User: The target is a response regulatory domain-containing protein from Actinomycetes.

Target sequence: MEIMVLQFGRLRCLIVDDSPRFSDTARRLLERQGITVVGTASNTADAVRSAAELQPDVILVDVELGAESGFELAERLDEDAFPAAVILISTHAEQDLADLIAGSPAVGFVSKSELSSEAIRDLLGAGDGTEGEPVAPVSGPRGR

Starting nanobody, numbered sequentially: EVQLVESGGGLVQAGGSLRLSCVASGIISGIYYMAWYRQPPGNERDWVATIAPRRTKYADSVKGRFTVSRDNAKNTLYLQMNSLEPEDTATYYCWDTLNRIWGQGTLVTVSS

Computed backbone of the complex, before any changes:
Amino acid sequence: MEIMVLQFGRLRCLIVDDSPRFSDTARRLLERQGITVVGTASNTADAVRSAAELQPDVILVDVELGAESGFELAERLDEDAFPAAVILISTHAEQDLADLIAGSPAVGFVSKSELSSEAIRDLLGAGDGTEGEPVAPVSGPRGR
Amino acid sequence: EVQLVESGGGLVQAGGSLRLSCVASGIISGIYYMAWYRQPPGNERDWVATIAPRRTKYADSVKGRFTVSRDNAKNTLYLQMNSLEPEDTATYYCWDTLNRIWGQGTLVTVSS
Repeated sequence: MEIMVLQFGRLRCLIVDDSPRFSDTARRLLERQGITVVGTASNTADAVRSAAELQPDVILVDVELGAESGFELAERLDEDAFPAAVILISTHAEQDLADLIAGSPAVGFVSKSELSSEAIRDLLGAGDGTEGEPVAPVSGPRGR
Repeated sequence: EVQLVESGGGLVQAGGSLRLSCVASGIISGIYYMAWYRQPPGNERDWVATIAPRRTKYADSVKGRFTVSRDNAKNTLYLQMNSLEPEDTATYYCWDTLNRIWGQGTLVTVSS
């Protein structure tokens, strides 16, 4: 019989956002859709502490975290060797942040208006093709 | 549902090489965000390497010696282990973050 610490049946998510209203709304949405929100944090220091303590599978990081940068937090989490997948979130459109997203160790990006369990799951197990290499009509070289 | 099966473990002398495989069975859209962990005898499970869409990451203890890769046509994750040392002795597990599933593990023993 396989009994594993990480087989709880649901993804465990930590939400990092400085808006309590958004965090509460996102928690209710994601839990309704089968993701367990194990905690929330509103700044970098609390996020790093919570990630270590709660051992989430996924960390949602707002790119604008008050006076702090979610891109910098994503770098910090990667440097600290947390195995959790980091997904950047924002009210901005992905194309407006494309260069910053491409340079980030995060696995992907979801606009806050499109946040859902399906969007998260797609980023974690995306696609039939090479992820991060869409069939782009834009240019021959990969400008990512 | 996805099921992970590791293979390729065995006994090898220090300085040797092994390649581990982790085959994901079930309806799979591809190896996307997965990892290798290892559990030395009598110790906790330690992270070894992660493969993600745009990068790979390695624990400091294996960096430069181990390479993680994937073959999505075969739904298989690989761990190429070179320059093995006795401290690499462990049961190696693959992990799929999306499905929160471990494989059963494959034992690697490195003798001096």

Expert: All structures and outcomes here are computed predictions, and none is a measurement of binding.

User: The first trial makes Pro53→Lys and Lys57→Phe in the nanobody's CDR2, with Thr97→Trp in CDR3. How does it fare?

Expert: The combination is predicted to be damaging. Neither the starting design nor this variant is placed reliably on the target, so there are no contacts to explain why. The starting design remains the parent sequence.

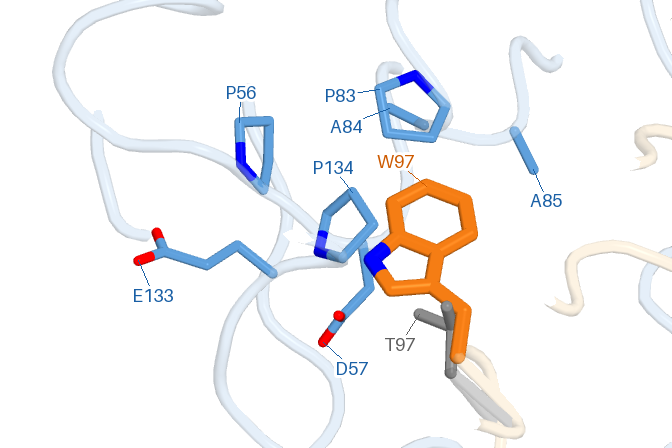
Thr97→Trp near target Asp57, Pro83 and Ala85, with the old side chain gray, the new one orange and target residues blue. In every panel, a dashed line is a polar contact in that particular model; the text counts only contacts that most of the models share.

User: What about Ser29→Ala and Tyr33→Asp in CDR1, plus Arg100→Lys in CDR3?

Expert: The calculation disfavors them, and they are dropped. They remove a hydroxyl and trade an aromatic ring for an acid while keeping the charge at 100, but the docking is too uncertain to blame any one change.

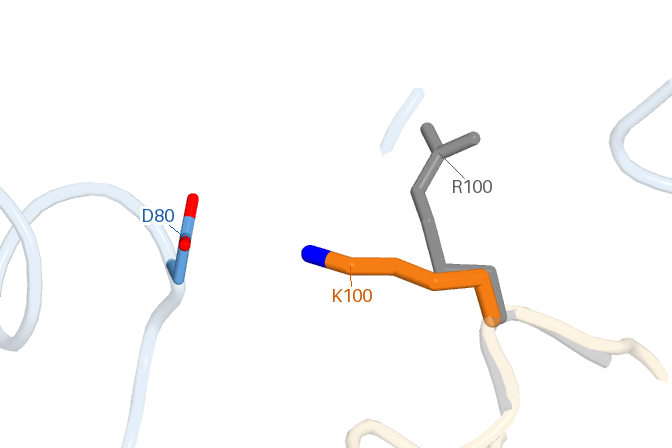
Arg100→Lys with target Asp80.

User: And Arg100→Ser alone?

Expert: That is predicted to be damaging, so arginine stays. Its length or positive charge may matter, although neither version has a trustworthy placement to show how.

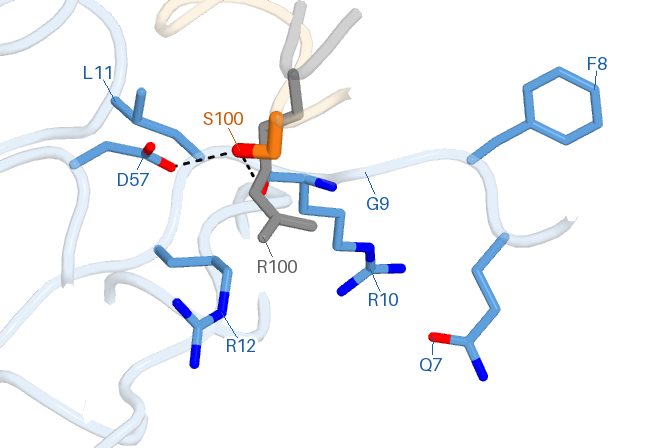
Arg100→Ser among target Arg10, Arg12 and Asp57.

User: Suppose Pro53→Leu accompanies Arg100→Asn.

Expert: This pair is disfavored and discarded. Leucine frees the backbone that proline constrains, and asparagine is short and neutral, but no dependable interface emerges to reveal their effects.

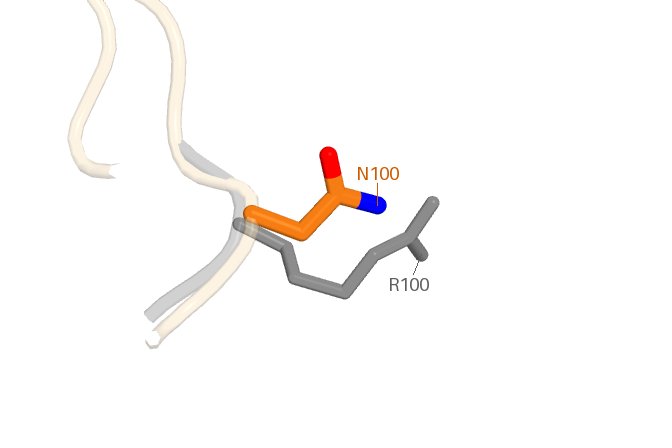
Arg100→Asn, with no target residue close enough to draw.

User: How do Leu98→His and Arg100→Trp do together in CDR3?

Expert: The prediction is that they are damaging. With both rings in the loop, the nanobody's position on the target is still unresolved, and the parent sequence stands.

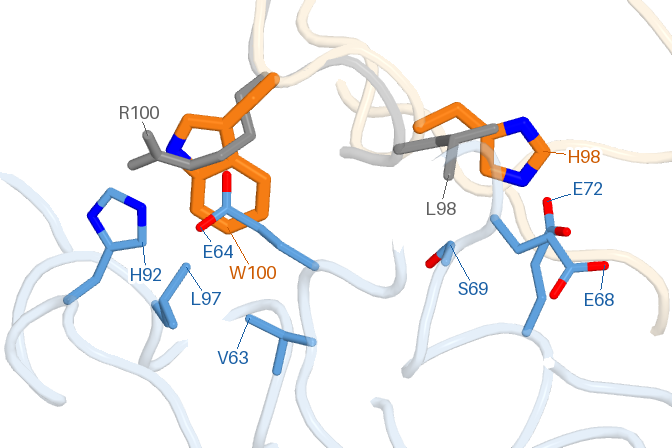
Leu98→His and Arg100→Trp near target Glu64, Glu68 and His92.

User: What happens with Pro53→Lys, Leu98→Trp and Arg100→Leu?

Expert: The calculation disfavors this set, which is left behind. It makes CDR3 more hydrophobic and adds a positive charge to CDR2, without yielding contacts firm enough to interpret.

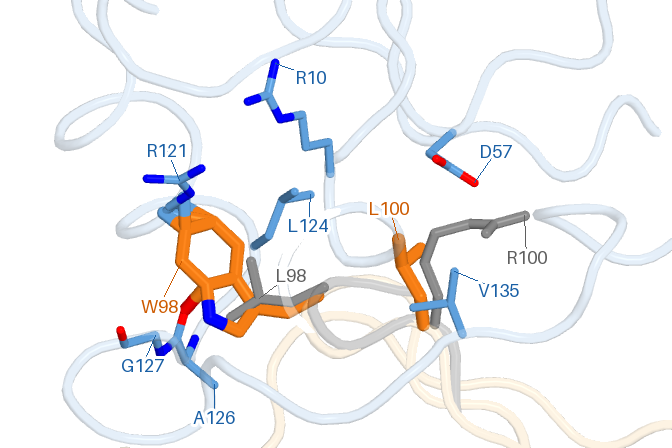
Leu98→Trp and Arg100→Leu near target Arg10, Asp57 and Leu124.

User: And Tyr32→Trp in CDR1 with Leu98→Ser?

Expert: Together they are predicted to be damaging and are not kept. One side chain grows while the other shrinks and turns polar, but the binding arrangement remains undefined.

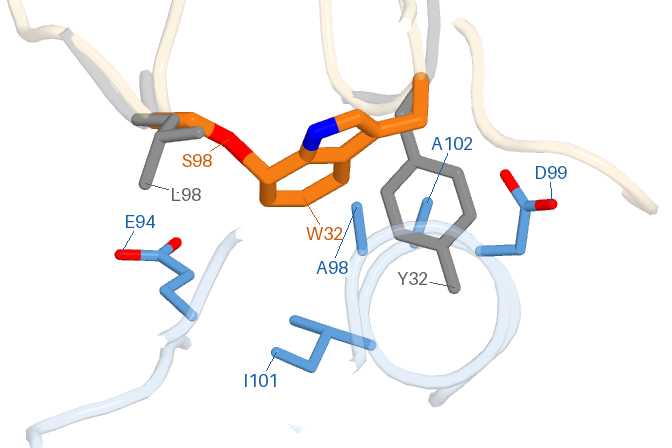
Tyr32→Trp and Leu98→Ser near target Glu94, Asp99 and Ile101.

User: What comes of Arg55→His in CDR2 with Arg100→Lys?

Expert: Both arginines stay, because the variant is disfavored. Each replacement gives up a guanidinium group, a versatile hydrogen-bond donor, though no credible complex links that loss to the result.

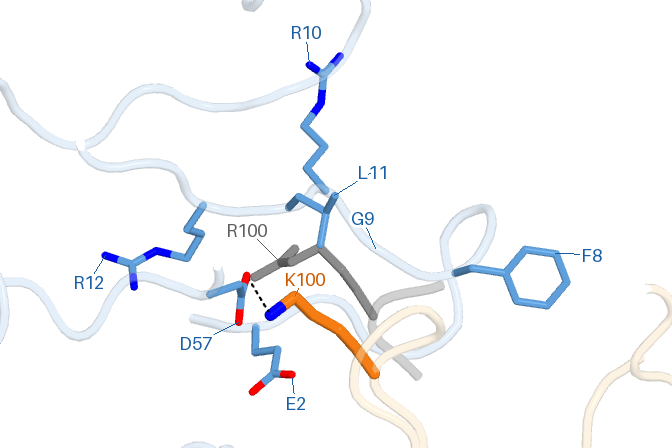
Arg100→Lys beside target Arg10, Arg12 and Asp57.

User: How about the neighboring changes Tyr32→Phe and Tyr33→Trp?

Expert: They are predicted to be damaging, leaving the parent sequence as it is. Both positions remain aromatic, and the model still cannot settle where the nanobody sits.

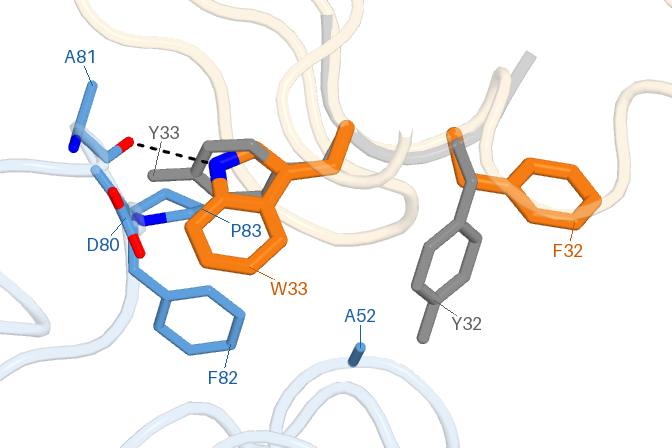
Tyr32→Phe and Tyr33→Trp near target Asp80, Phe82 and Pro83.

User: What does Pro53→Lys do with Thr97→Ser and Arg100→Thr?

Expert: The trio is disfavored by the calculation and set aside. Both CDR3 side chains get smaller, but the placement is unreliable before and after, so the cause is unclear.

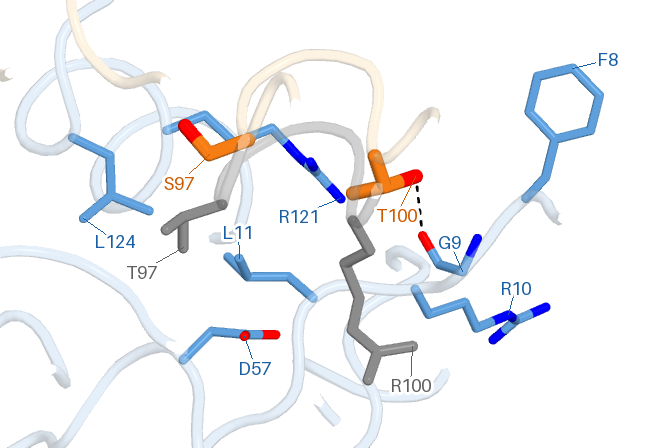
Thr97→Ser and Arg100→Thr near target Leu11, Asp57 and Leu124.

User: What if Tyr32→Trp is the only change?

Expert: By itself it is predicted to be damaging, so it is dropped. The larger ring may suit this position less well than tyrosine, though there is no clear interface against which to check that.

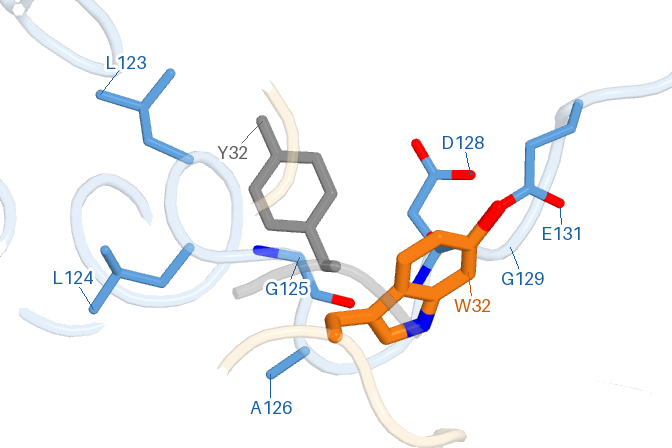
Tyr32→Trp beside target Leu124, Gly125 and Ala126.

User: And Tyr32→Lys with Arg54→Pro in CDR2?

Expert: The calculation disfavors the pair, and neither is retained. CDR1 gains a charge while CDR2 loses one and stiffens, but the docking stays ambiguous.

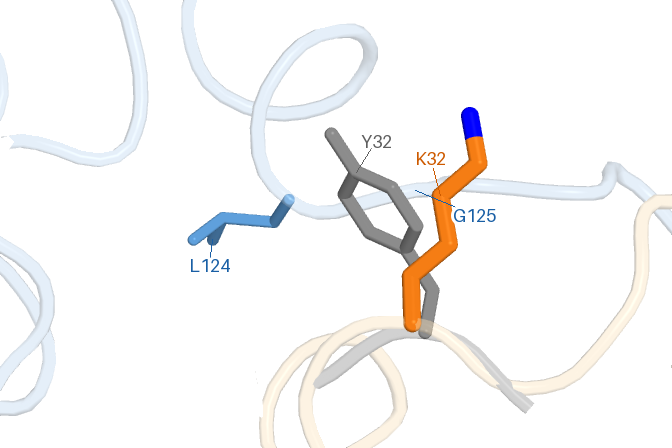
Tyr32→Lys with target Leu124 and Gly125.

User: What is the outcome for Ser29→Tyr, Tyr32→Ile and Arg100→Met?

Expert: This variant is predicted to be damaging, so the starting design is still the parent sequence. The aromatic ring moves along CDR1 and CDR3 loses its charge, with no reliable contacts to account for the outcome.

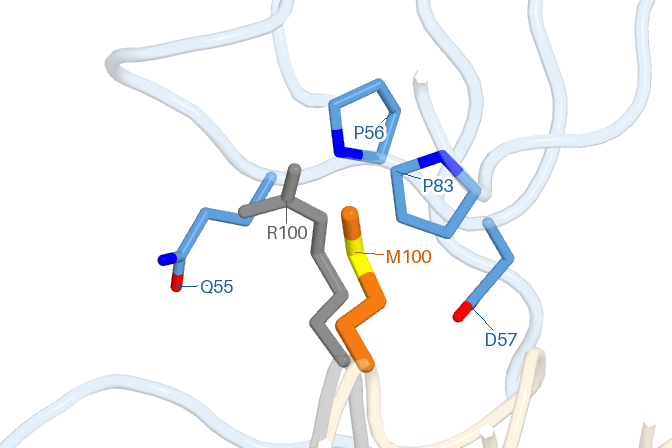
Arg100→Met near target Pro56, Asp57 and Pro83.

User: How do Tyr32→Thr and Arg54→Lys fare?

Expert: They are predicted to be advantageous, and both enter the parent sequence. The nanobody now takes up a defined position. Its Thr32 hydrogen-bonds to the backbone of target Leu124 and lies against Gly125, Ala126 and Gly127. Its Lys54 hydrogen-bonds to the backbone of target Ile101, Ser104 and Ala106.

A glycine-rich stretch leaves its backbone accessible, which plausibly suits a short polar side chain, and lysine's flexible amine can reach backbone carbonyls. The changes arrive together, so neither can be credited alone.

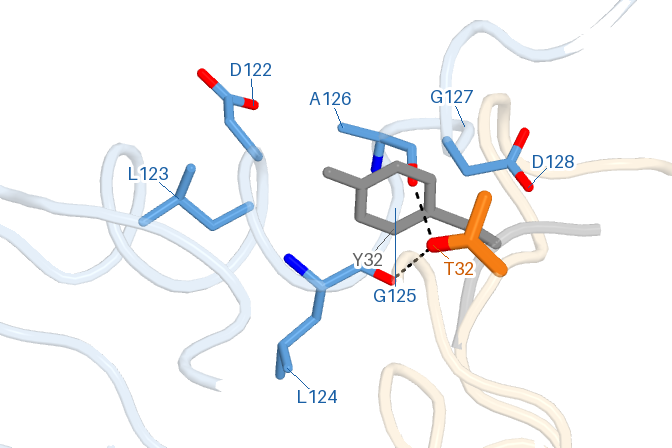
Tyr32→Thr beside target Leu124, Gly125, Ala126 and Gly127.

User: On that parent sequence, what does Tyr33→Phe do?

Expert: The calculation favors it, and it is carried forward. The binder's Tyr33 hydrogen-bonds to the backbone of target Pro83 and rests against Pro83, Ala85 and Val107. Phe33, lacking the hydroxyl, keeps Ala85 and meets Leu124 as the nanobody shifts.

Framework Trp47 gains contact with target Ala81 and Pro83, and binder Pro53 with Leu124. Meanwhile, binder Thr50 leaves target Phe82, and Lys54 loses its bonds to Ile101 and Ser104. Removing the hydroxyl may let the ring settle onto nonpolar surface, with the new packing outweighing the lost hydrogen bonds.

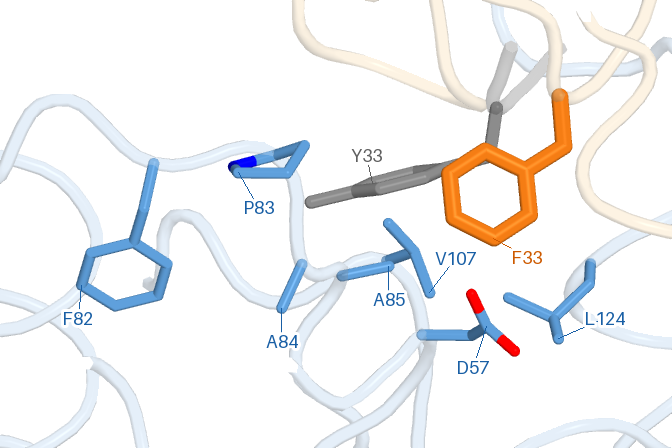
Tyr33→Phe among target Pro83, Ala85, Val107 and Leu124.

User: What about Phe33→Trp with Ile101→Trp in CDR3?

Expert: These are predicted to be severely damaging. In the parent sequence, Phe33 sits against target Ala85 and Leu124, and the binder's Ile101 against target Phe8. With both tryptophans, the model no longer finds a convincing placement. Crowding is a plausible cause, but either change could be responsible. Phe33 and Ile101 stay.

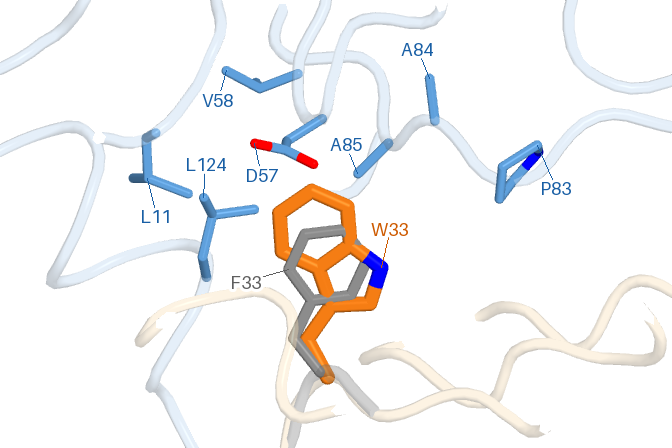
Phe33→Trp near target Asp57, Ala85 and Leu124.

User: And Ala52→Val and Pro53→Ala in CDR2, with Leu98→Phe in CDR3?

Expert: This set is favored by the calculation and becomes the parent sequence. The binder's Ala52 has no consistent target contact, whereas Val52 reaches Ala85 and Leu124. Pro53 rests on target Leu124, while Ala53 only grazes Leu123, Leu124 and Gly125. Phe98 keeps Leu98's contacts with target Arg121 and Leu124 and adds Leu11 and Ala126.

The nanobody shifts again. Its Phe33 gains target Asp57 and loses Ala85, and its Thr32 gives up the bond to Leu124. Its Arg55 trades a salt bridge with target Asp78 for hydrogen bonds to the backbone of Ser104 and Ala106. Fuller hydrophobic packing around Leu124 may explain the gain, though the individual contributions cannot be separated.

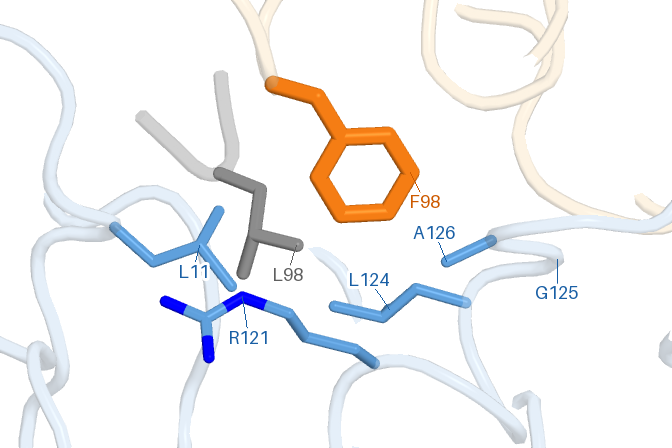
Leu98→Phe among target Leu11, Arg121, Leu124 and Ala126.

User: Which design is best overall?

Expert: The one carrying Tyr32→Thr, Tyr33→Phe, Ala52→Val, Pro53→Ala, Arg54→Lys and Leu98→Phe. It is strongly favored over the start, and its interface is predicted with confidence.

Final sequence: EVQLVESGGGLVQAGGSLRLSCVASGIISGITFMAWYRQPPGNERDWVATIVAKRTKYADSVKGRFTVSRDNAKNTLYLQMNSLEPEDTATYYCWDTFNRIWGQGTLVTVSS

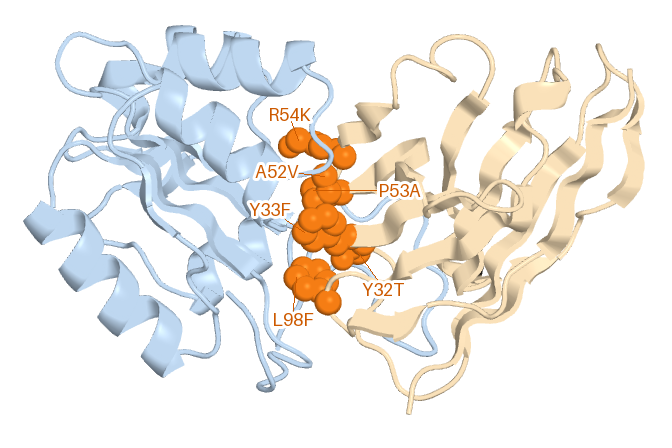
The whole final complex, with the target pale blue, the binder pale orange and side chains that differ from the start as orange spheres.

User: What does this target want from a binder?

Expert: The predictions favor a hydrophobic cluster around target Leu124. The binder's Phe33 and Phe98 both contact it and Leu11, while Val52 spans Leu124 and Ala85. Nearby, framework Trp47 covers target Ala81, Phe82 and Pro83. The clearest single preference is phenylalanine over tyrosine at 33.

Around that cluster, the favored design offers polar groups to the target's backbone. Short Thr32 bonds to target Gly125, and the long, basic Arg55 and Lys57 reach Ser104 and Ala106, and Phe82 and Ala84, respectively. Binder Arg100 bonds to the backbone of target Arg10 and forms a salt bridge with target Asp57, which Thr97 also touches, despite lying near the like charge of target Arg12.

The predictions argue against tryptophan at 32, tryptophans at 33 and 101 together, and replacing Arg100. Every variant lacking that arginine is disfavored, although only serine is tried alone and all those comparisons come before a defined interface appears.